# Substitutions in a minibinder against CheW

The target was the bacterial chemotaxis protein CheW.

Target sequence: MHSPAPTATAAQPAEPRQYLTFTLGGEMFAVETLSVKEIIEFGQITTVPMMPPSIRGVINLRGAVVPVIDLKARFGAPATEVTRRTCIVIIELGAADDHQVIGIVVDTVSEVLEIPQAEIEPPPAFGARIRADFISGMGKIAGRFVILLDMGRVLSVDELATLSAFAERPEPALAAG

Starting binder sequence: MSLEEKIKEAMYEAFVEIYKQNPDFQKELSEQFGVEEFGEELYKAVVDEIVKFFFFFLKKKLKQ

The predicted pose of the binder on its target:
Amino acid sequence: MHSPAPTATAAQPAEPRQYLTFTLGGEMFAVETLSVKEIIEFGQITTVPMMPPSIRGVINLRGAVVPVIDLKARFGAPATEVTRRTCIVIIELGAADDHQVIGIVVDTVSEVLEIPQAEIEPPPAFGARIRADFISGMGKIAGRFVILLDMGRVLSVDELATLSAFAERPEPALAAG
Amino acid sequence: MSLEEKIKEAMYEAFVEIYKQNPDFQKELSEQFGVEEFGEELYKAVVDEIVKFFFFFLKKKLKQ
């Protein structure tokens, strides 16, 4: 039989869902802070030859080589023009035994916000300037909308779409050549 | 060896050869990592990370 102890009304909440907000081309985006390892100022990036436009290069992160993605370029815009506000957000994707550490270039970092699930709307069915499958939801914050990104989809879609075999659903057996 | 591993090795070898022959890349990388001479191990570490990045996301797509 369970003990009917009085419940404290001020119990600490479980880890809240928090987002790091940032801008790209004047629009507000966000990723879950659980994916974010750190934020660094934009600095030295070594350009890597023969990479797609979205791969800005690599950086030295305390001795480790970390690939850096330009999100503007990933979304089909010109690559980020560096300013004093430009940052690299270091994220980790995947499971503990199979993960990837990646830097993403953003125009500015704004703040960390809590967004309740009730304030998250589904991705727009029409009118989004980026692919809707990149969007995990639309957060409402103080009367503004923030685009919540699914970084696993953002980082995988264009590279795999250029392989063509999986983008041609009506012809699954056709060789790419 | 699996097909995936064979493809990774082929990509690794191709990128290493390209990067080995690119003096601007070598210089920028050496400056970023604070070494006086560009070491073969350094650009191979870069290639290893780039190949790992591509195959991490390629594996996720192929499983869908």

All structures and binding effects described here were predicted by computation, and none was measured at the bench.

Round 1. The binder substitutions F15I and K52L scored below the starting design, which remained the parent sequence. Phe15 in helix 1 had rested against target Met51, and Lys52 in helix 3 against target Gln100. The variant could not be placed reliably on CheW, so its contacts offered no explanation.

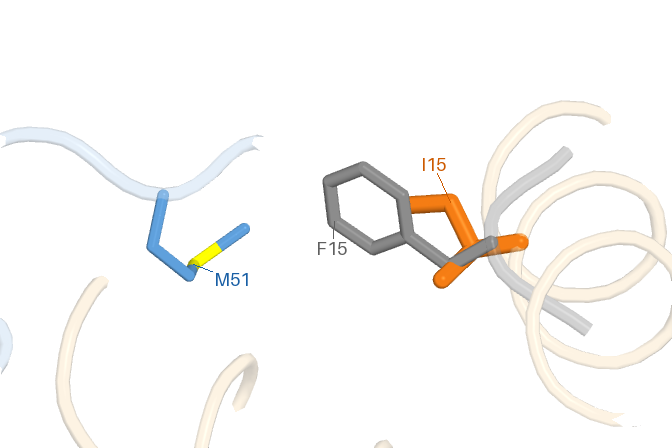
F15I near target Met51, overlaid on the parent pose, with the old side chain gray, the new one orange and the target blue. In every panel, a dashed line is a polar contact in that particular model; only those that persist from model to model count as bonds in the text.

Round 2. F25E, F33T, F53Y and F57S together were strongly disfavored by the calculation and were dropped. In helix 2, Phe25 had covered target Thr46 to Pro49, and Phe33 had met target Asn60 and Val65. In helix 3, Phe53 and Phe57 had shared a hydrophobic surface including target Ile55, Leu93 and Ile102. No dependable binding arrangement emerged, plausibly because so much nonpolar surface had turned polar.

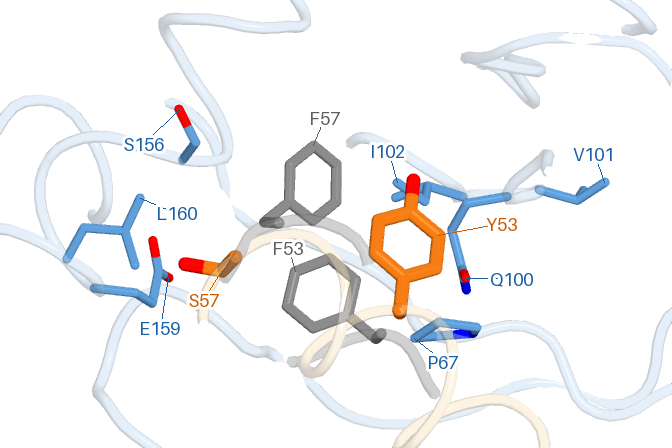
F53Y and F57S overlaid on the parent pose, near target Pro67, Ile102 and Ser156.

Round 3. With Q32S and F33Q, the binder scored far below the parent sequence, which was retained. Gln32 had hydrogen-bonded to target Thr46 and the backbone of Val58 and Asn60. Serine may have been too short for those bonds, and glutamine a poor replacement for the Phe33 ring, but the variant's placement was uncertain.

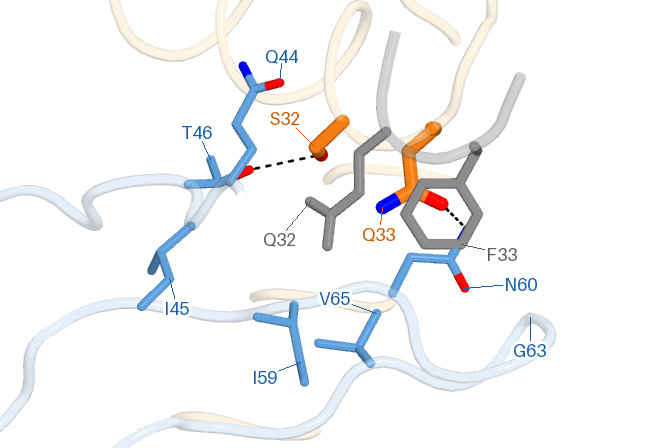
Q32S and F33Q beside target Gln44, Thr46, Asn60 and Val65.

Round 4. The pair F33I and K52M scored far below the parent sequence and was discarded. Isoleucine kept position 33 hydrophobic but may have fitted target Asn60 and Val65 less well than a flat ring. Methionine also removed a charge beside target Gln100, and no trustworthy complex was obtained.

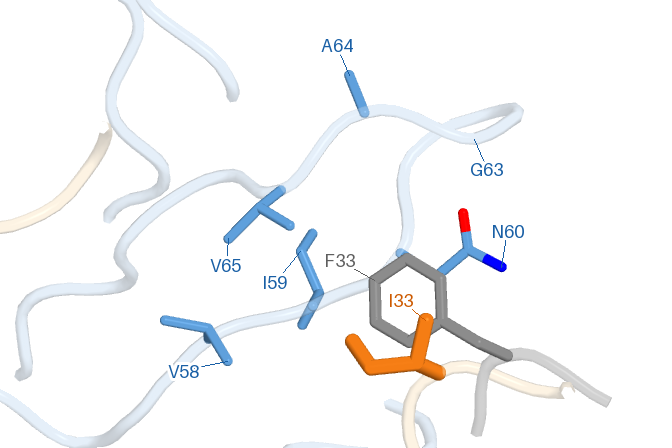
F33I overlaid on the parent pose, near target Val58, Asn60 and Val65.

Round 5. F33Y, A45Y, E49L and K52L were heavily disfavored and set aside. Binder Phe33 and Glu49 had both contacted target Val65, which Ala45 grazed. The tyrosines might have crowded this spot, although the variant's position was too uncertain to show it.

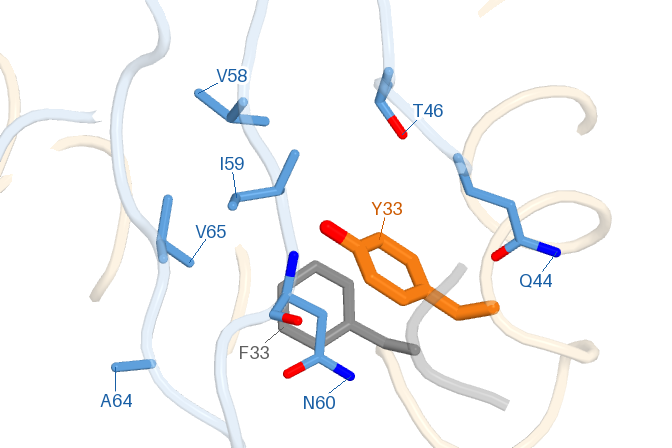
F33Y overlaid on the parent pose, near target Thr46, Asn60 and Val65.

Round 6. Combining V46F and F56L in helix 3 scored far below the parent sequence, so neither was kept. Val46 had sat against target Val58 and Val65, and Phe56 across target Leu93, Gly94 and Asp98 to Gln100. Excess bulk at one site or lost coverage at the other was possible, but no reliable model resulted.

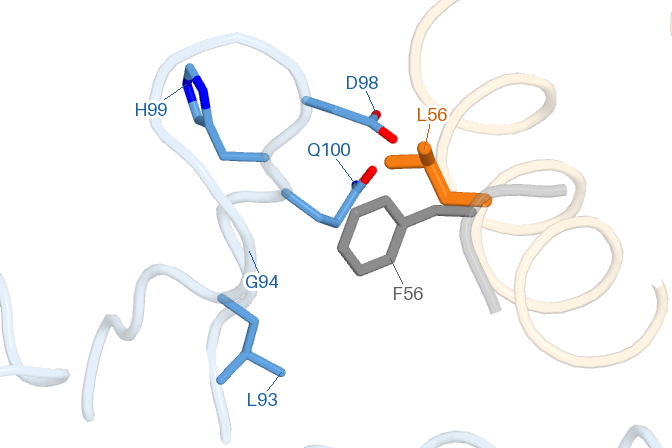
F56L overlaid on the parent pose, near target Leu93, His99 and Gln100.

Round 7. The calculation strongly disfavored F33T with F56E, and the starting design stayed in place. Both traded an interface ring for a polar group, and Glu56 may have been repelled by target Asp98. The new contacts again could not be established.

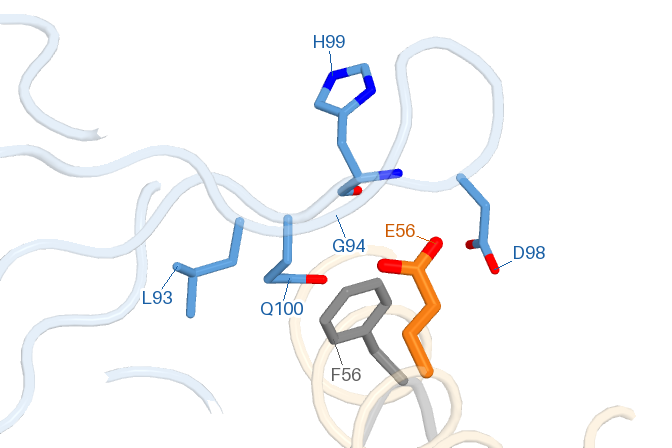
F56E overlaid on the parent pose, near target Leu93, Asp98 and Gln100.

Round 8. Y19F and F38N scored above the parent sequence and were carried forward. In helix 1, Phe19 kept the tyrosine's contact with target Val48 and Pro49 but lost its hydrogen bond to the Pro49 backbone, suggesting that the ring mattered more than the hydroxyl. Binder loop position 38 had no persistent contact with CheW before or after, and the contacts did not explain the gain.

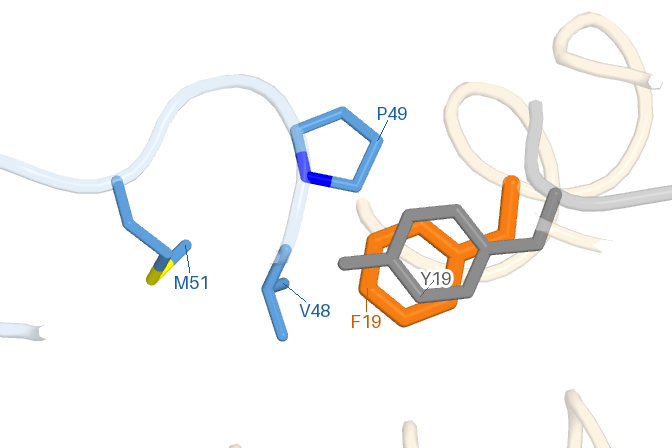
Y19F beside target Val48, Pro49 and Met51.

Round 9. E28R, I50M and K60R were favored by the calculation and joined the parent sequence. Glu28 in helix 2 had only brushed CheW, whereas the longer Arg28 hydrogen-bonded to the backbone of target Thr47. In helix 3, Ile50 had leaned on target Met51, while Met50 made only glancing contacts, and position 60 stayed marginal. Binder Gln32 also shifted toward target Thr46. The arginine's bond was a plausible contributor, though it was not tested alone.

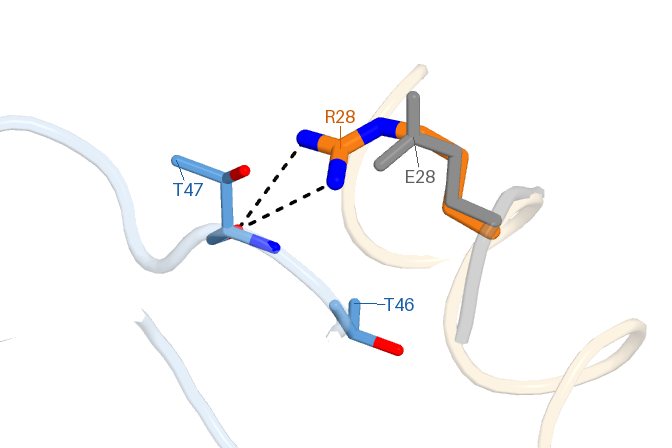
E28R beside target Thr46 and Thr47.

Round 10. L58Y alone scored above the parent sequence and was adopted. Like the leucine, Tyr58 in helix 3 lay against target Leu160. Elsewhere, binder Ala14, Met50 and Phe53 gained contacts with target Leu163, Pro67 and Leu155, respectively, while Phe15 lost target Phe166. The larger ring may have helped the surrounding hydrophobic surfaces settle together.

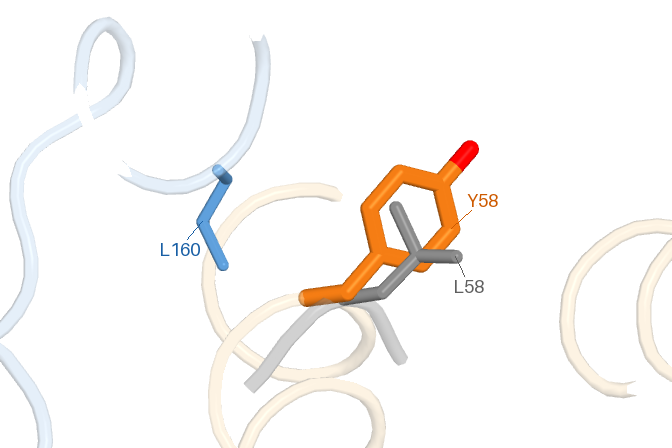
L58Y beside target Leu160.

Round 11. A14E with Q32D was favored, giving a new parent sequence. Ala14 in helix 1 had touched target Leu163 and Ala167. Glu14 kept the former and added hydrogen bonds to target Ser164 and the backbone of Ser164 and Ala165. Gln32 had been bonded to target Thr46, side chain and backbone, while Asp32 engaged the side chains of target Gln44 and Thr46. Either carboxylate could have helped by accepting hydrogen bonds, as could the new contacts of binder Met11, Phe54 and Tyr58 with target Phe166.

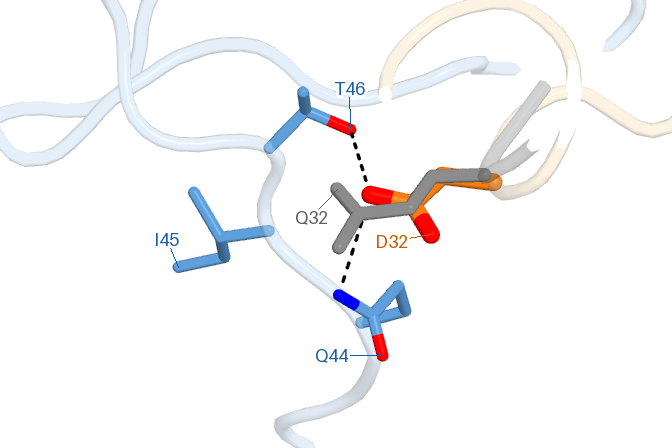
Q32D beside target Gln44, Ile45 and Thr46.

Round 12. K61A scored about level with the parent sequence and was not taken up. Lys61, late in helix 3, had formed a salt bridge with target Asp133 and touched Ser156 and Leu160, whereas alanine only skimmed target Val157. The salt bridge apparently added little to predicted binding, as is common for ion pairs near solvent.

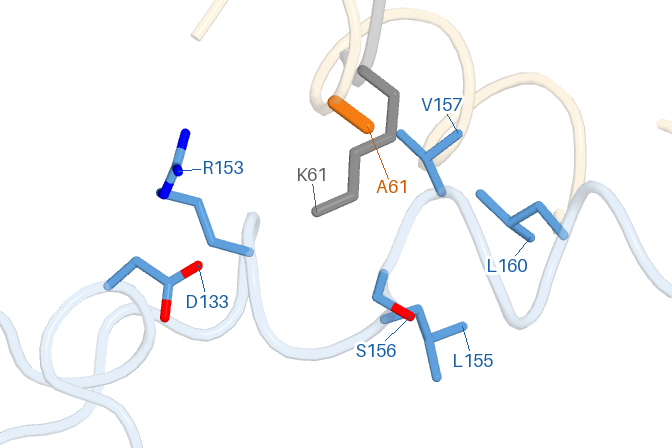
K61A near target Asp133, Ser156, Val157 and Leu160.

Round 13. E36K, E37D and K61A made essentially no difference, and the parent sequence was kept. Binder loop positions 36 and 37 made no lasting contact with CheW in either form. Ala61 again gave up the salt bridge, this time settling against target Val157.

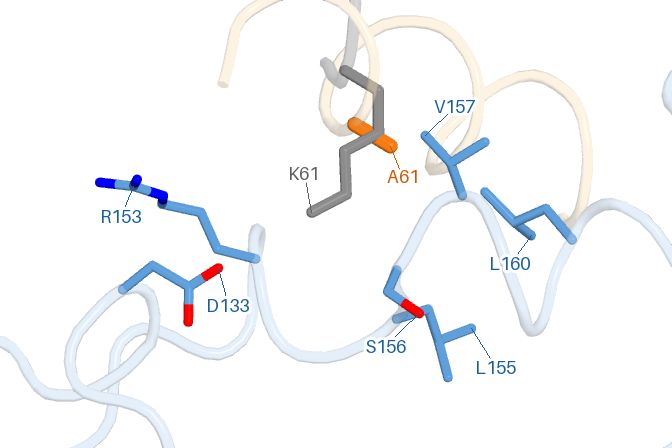
K61A with target Asp133, Val157 and Leu160.

Round 14. I18M, N22D, Y43F and K61A scored above the parent sequence, and all were carried forward. Met18 in helix 1 kept the isoleucine's contact with target Met50 but not with Pro49. Binder loop position 22 stayed against target Pro49, position 43 in helix 3 had no steady contact, and Ala61 exchanged the salt bridge for target Val157. Binder Phe19, Gln21 and Met50 picked up target Met51, Met50 and Pro67, respectively. Since K61A alone had been neutral, the gain probably involved the other substitutions.

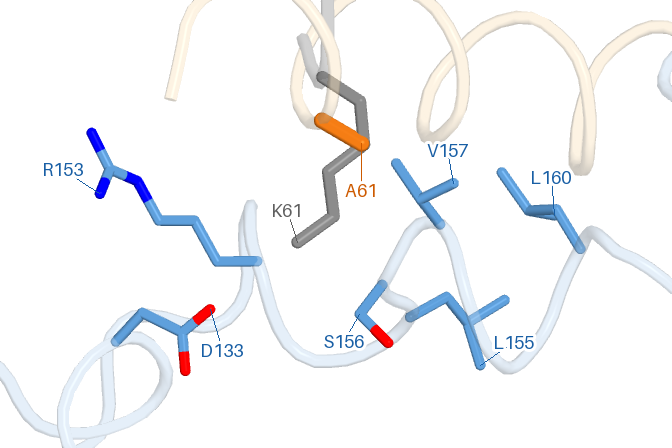
K61A among target Asp133, Ser156 and Val157.

Round 15. D32N and F33E were strongly disfavored and were rejected. Asn32 kept the hydrogen bond to target Thr46 but lost the one to Gln44. Glu33 bonded to target Asn60 but gave up the ring's contacts with target Val58 and Ile59. A charge probably suited this partly nonpolar strand poorly. Every variant lacking Phe33 had scored far lower, although each carried other substitutions.

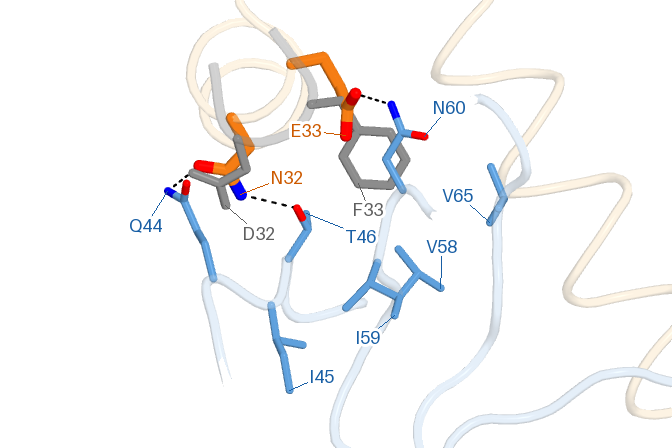
D32N and F33E beside target Gln44, Thr46, Val58 and Asn60.

Round 16. The set E14D, F15W, F19L and M50F scored below the parent sequence and was dropped. The shorter Asp14 lost the bonds to target Ser164 and Ala165, position 15 moved from target Leu163 to Met51, and Leu19 no longer reached Met51. Binder Phe50 added target Val48, Ile55 and Val58 to its Pro67 contact, but the wider coverage apparently did not make up for the other changes.

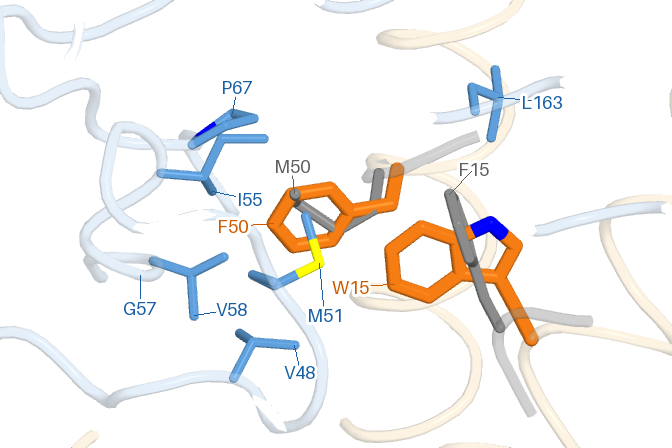
M50F and F15W near target Met51, Ile55, Pro67 and Leu163.

Round 17. E14F, M18I, R28K and A45R were disfavored by the calculation, leaving the parent sequence unchanged. Phe14 swapped the glutamate's hydrogen bonds for contact with target Phe166, and Ile18 stayed on target Met50. Lys28 lost the bond to the target Thr47 backbone, while Arg45, where alanine had grazed target Val65, bonded to the target Gly63 backbone. Losing Arg28 may have mattered, consistent with round 9, but its effect was not isolated.

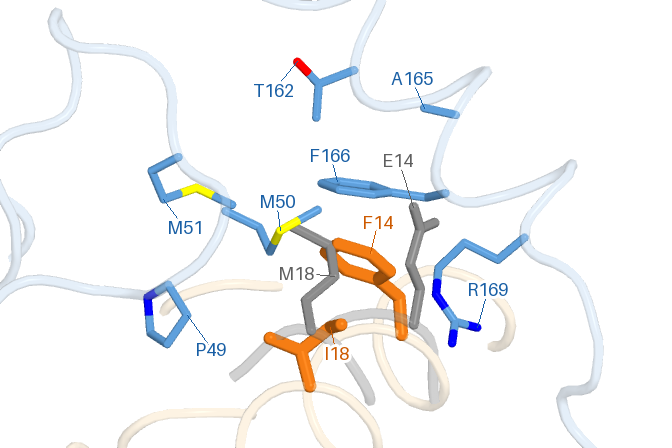
E14F and M18I near target Pro49, Met50, Ala165 and Phe166.

Round 18. E14L scored on a par with the parent sequence and was not adopted. Leucine replaced the hydrogen bonds to target Ser164 and Ala165 with nonpolar contacts to target Phe166 and Ala167. Those bonds therefore appeared replaceable, with either kind of contact serving about equally well.

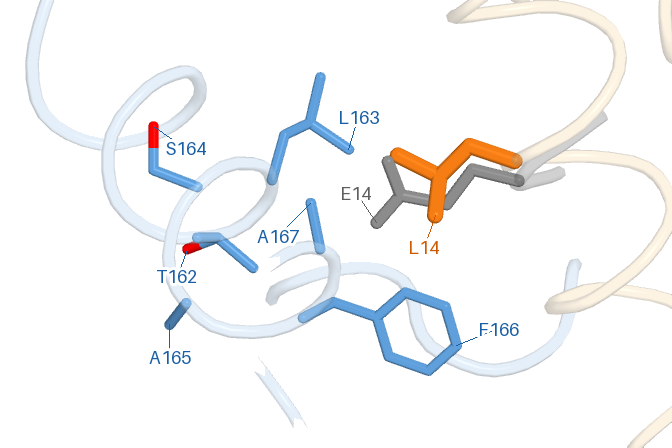
E14L beside target Ser164, Ala165, Phe166 and Ala167.

The best design was the one from round 14, which scored far above the start and had a confidently predicted interface. It carried A14E, I18M, Y19F, N22D, E28R, Q32D, F38N, Y43F, I50M, L58Y, K60R and K61A.

Final binder sequence: MSLEEKIKEAMYEEFVEMFKQDPDFQKRLSEDFGVEENGEELFKAVVDEMVKFFFFFYKRALKQ

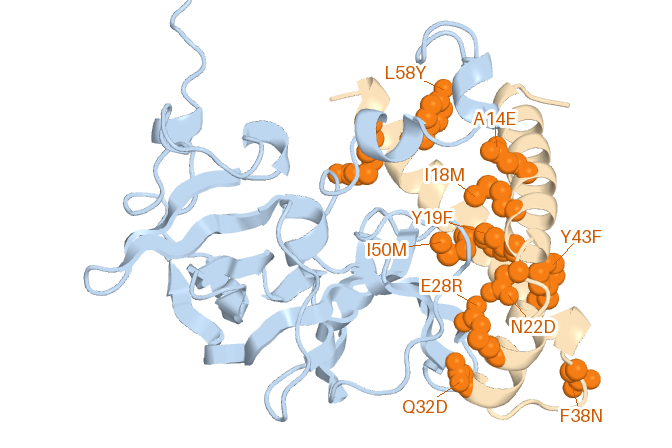
The final complex, with CheW pale blue, the binder pale orange and the side chains that differ from the start as orange spheres.

Overall, the predictions favored a broad hydrophobic face rich in aromatic rings. Binder Phe19 and Phe25 covered target Val48 and Pro49, Phe33 lay along target Val58 to Asn60, and the compact Val46 met target Val58 and Val65. Binder Phe53, Phe54, Phe56 and Phe57 spanned the surface containing target Ile55, Pro67, Leu93, Ile102 and Leu155. Tyrosine at binder position 58, finally against target Phe166, was the only substitution favored on its own.

Around that face, the favored designs had polar side chains able to hydrogen-bond to the target loop from Gln44 to Thr47, namely Arg28 and Asp32. Binder position 14 accepted glutamate or leucine, and position 61 lysine or alanine. The predictions argued against replacing Phe33 or Phe56 and against making the central rings polar or charged, though all of that evidence came from combined substitutions.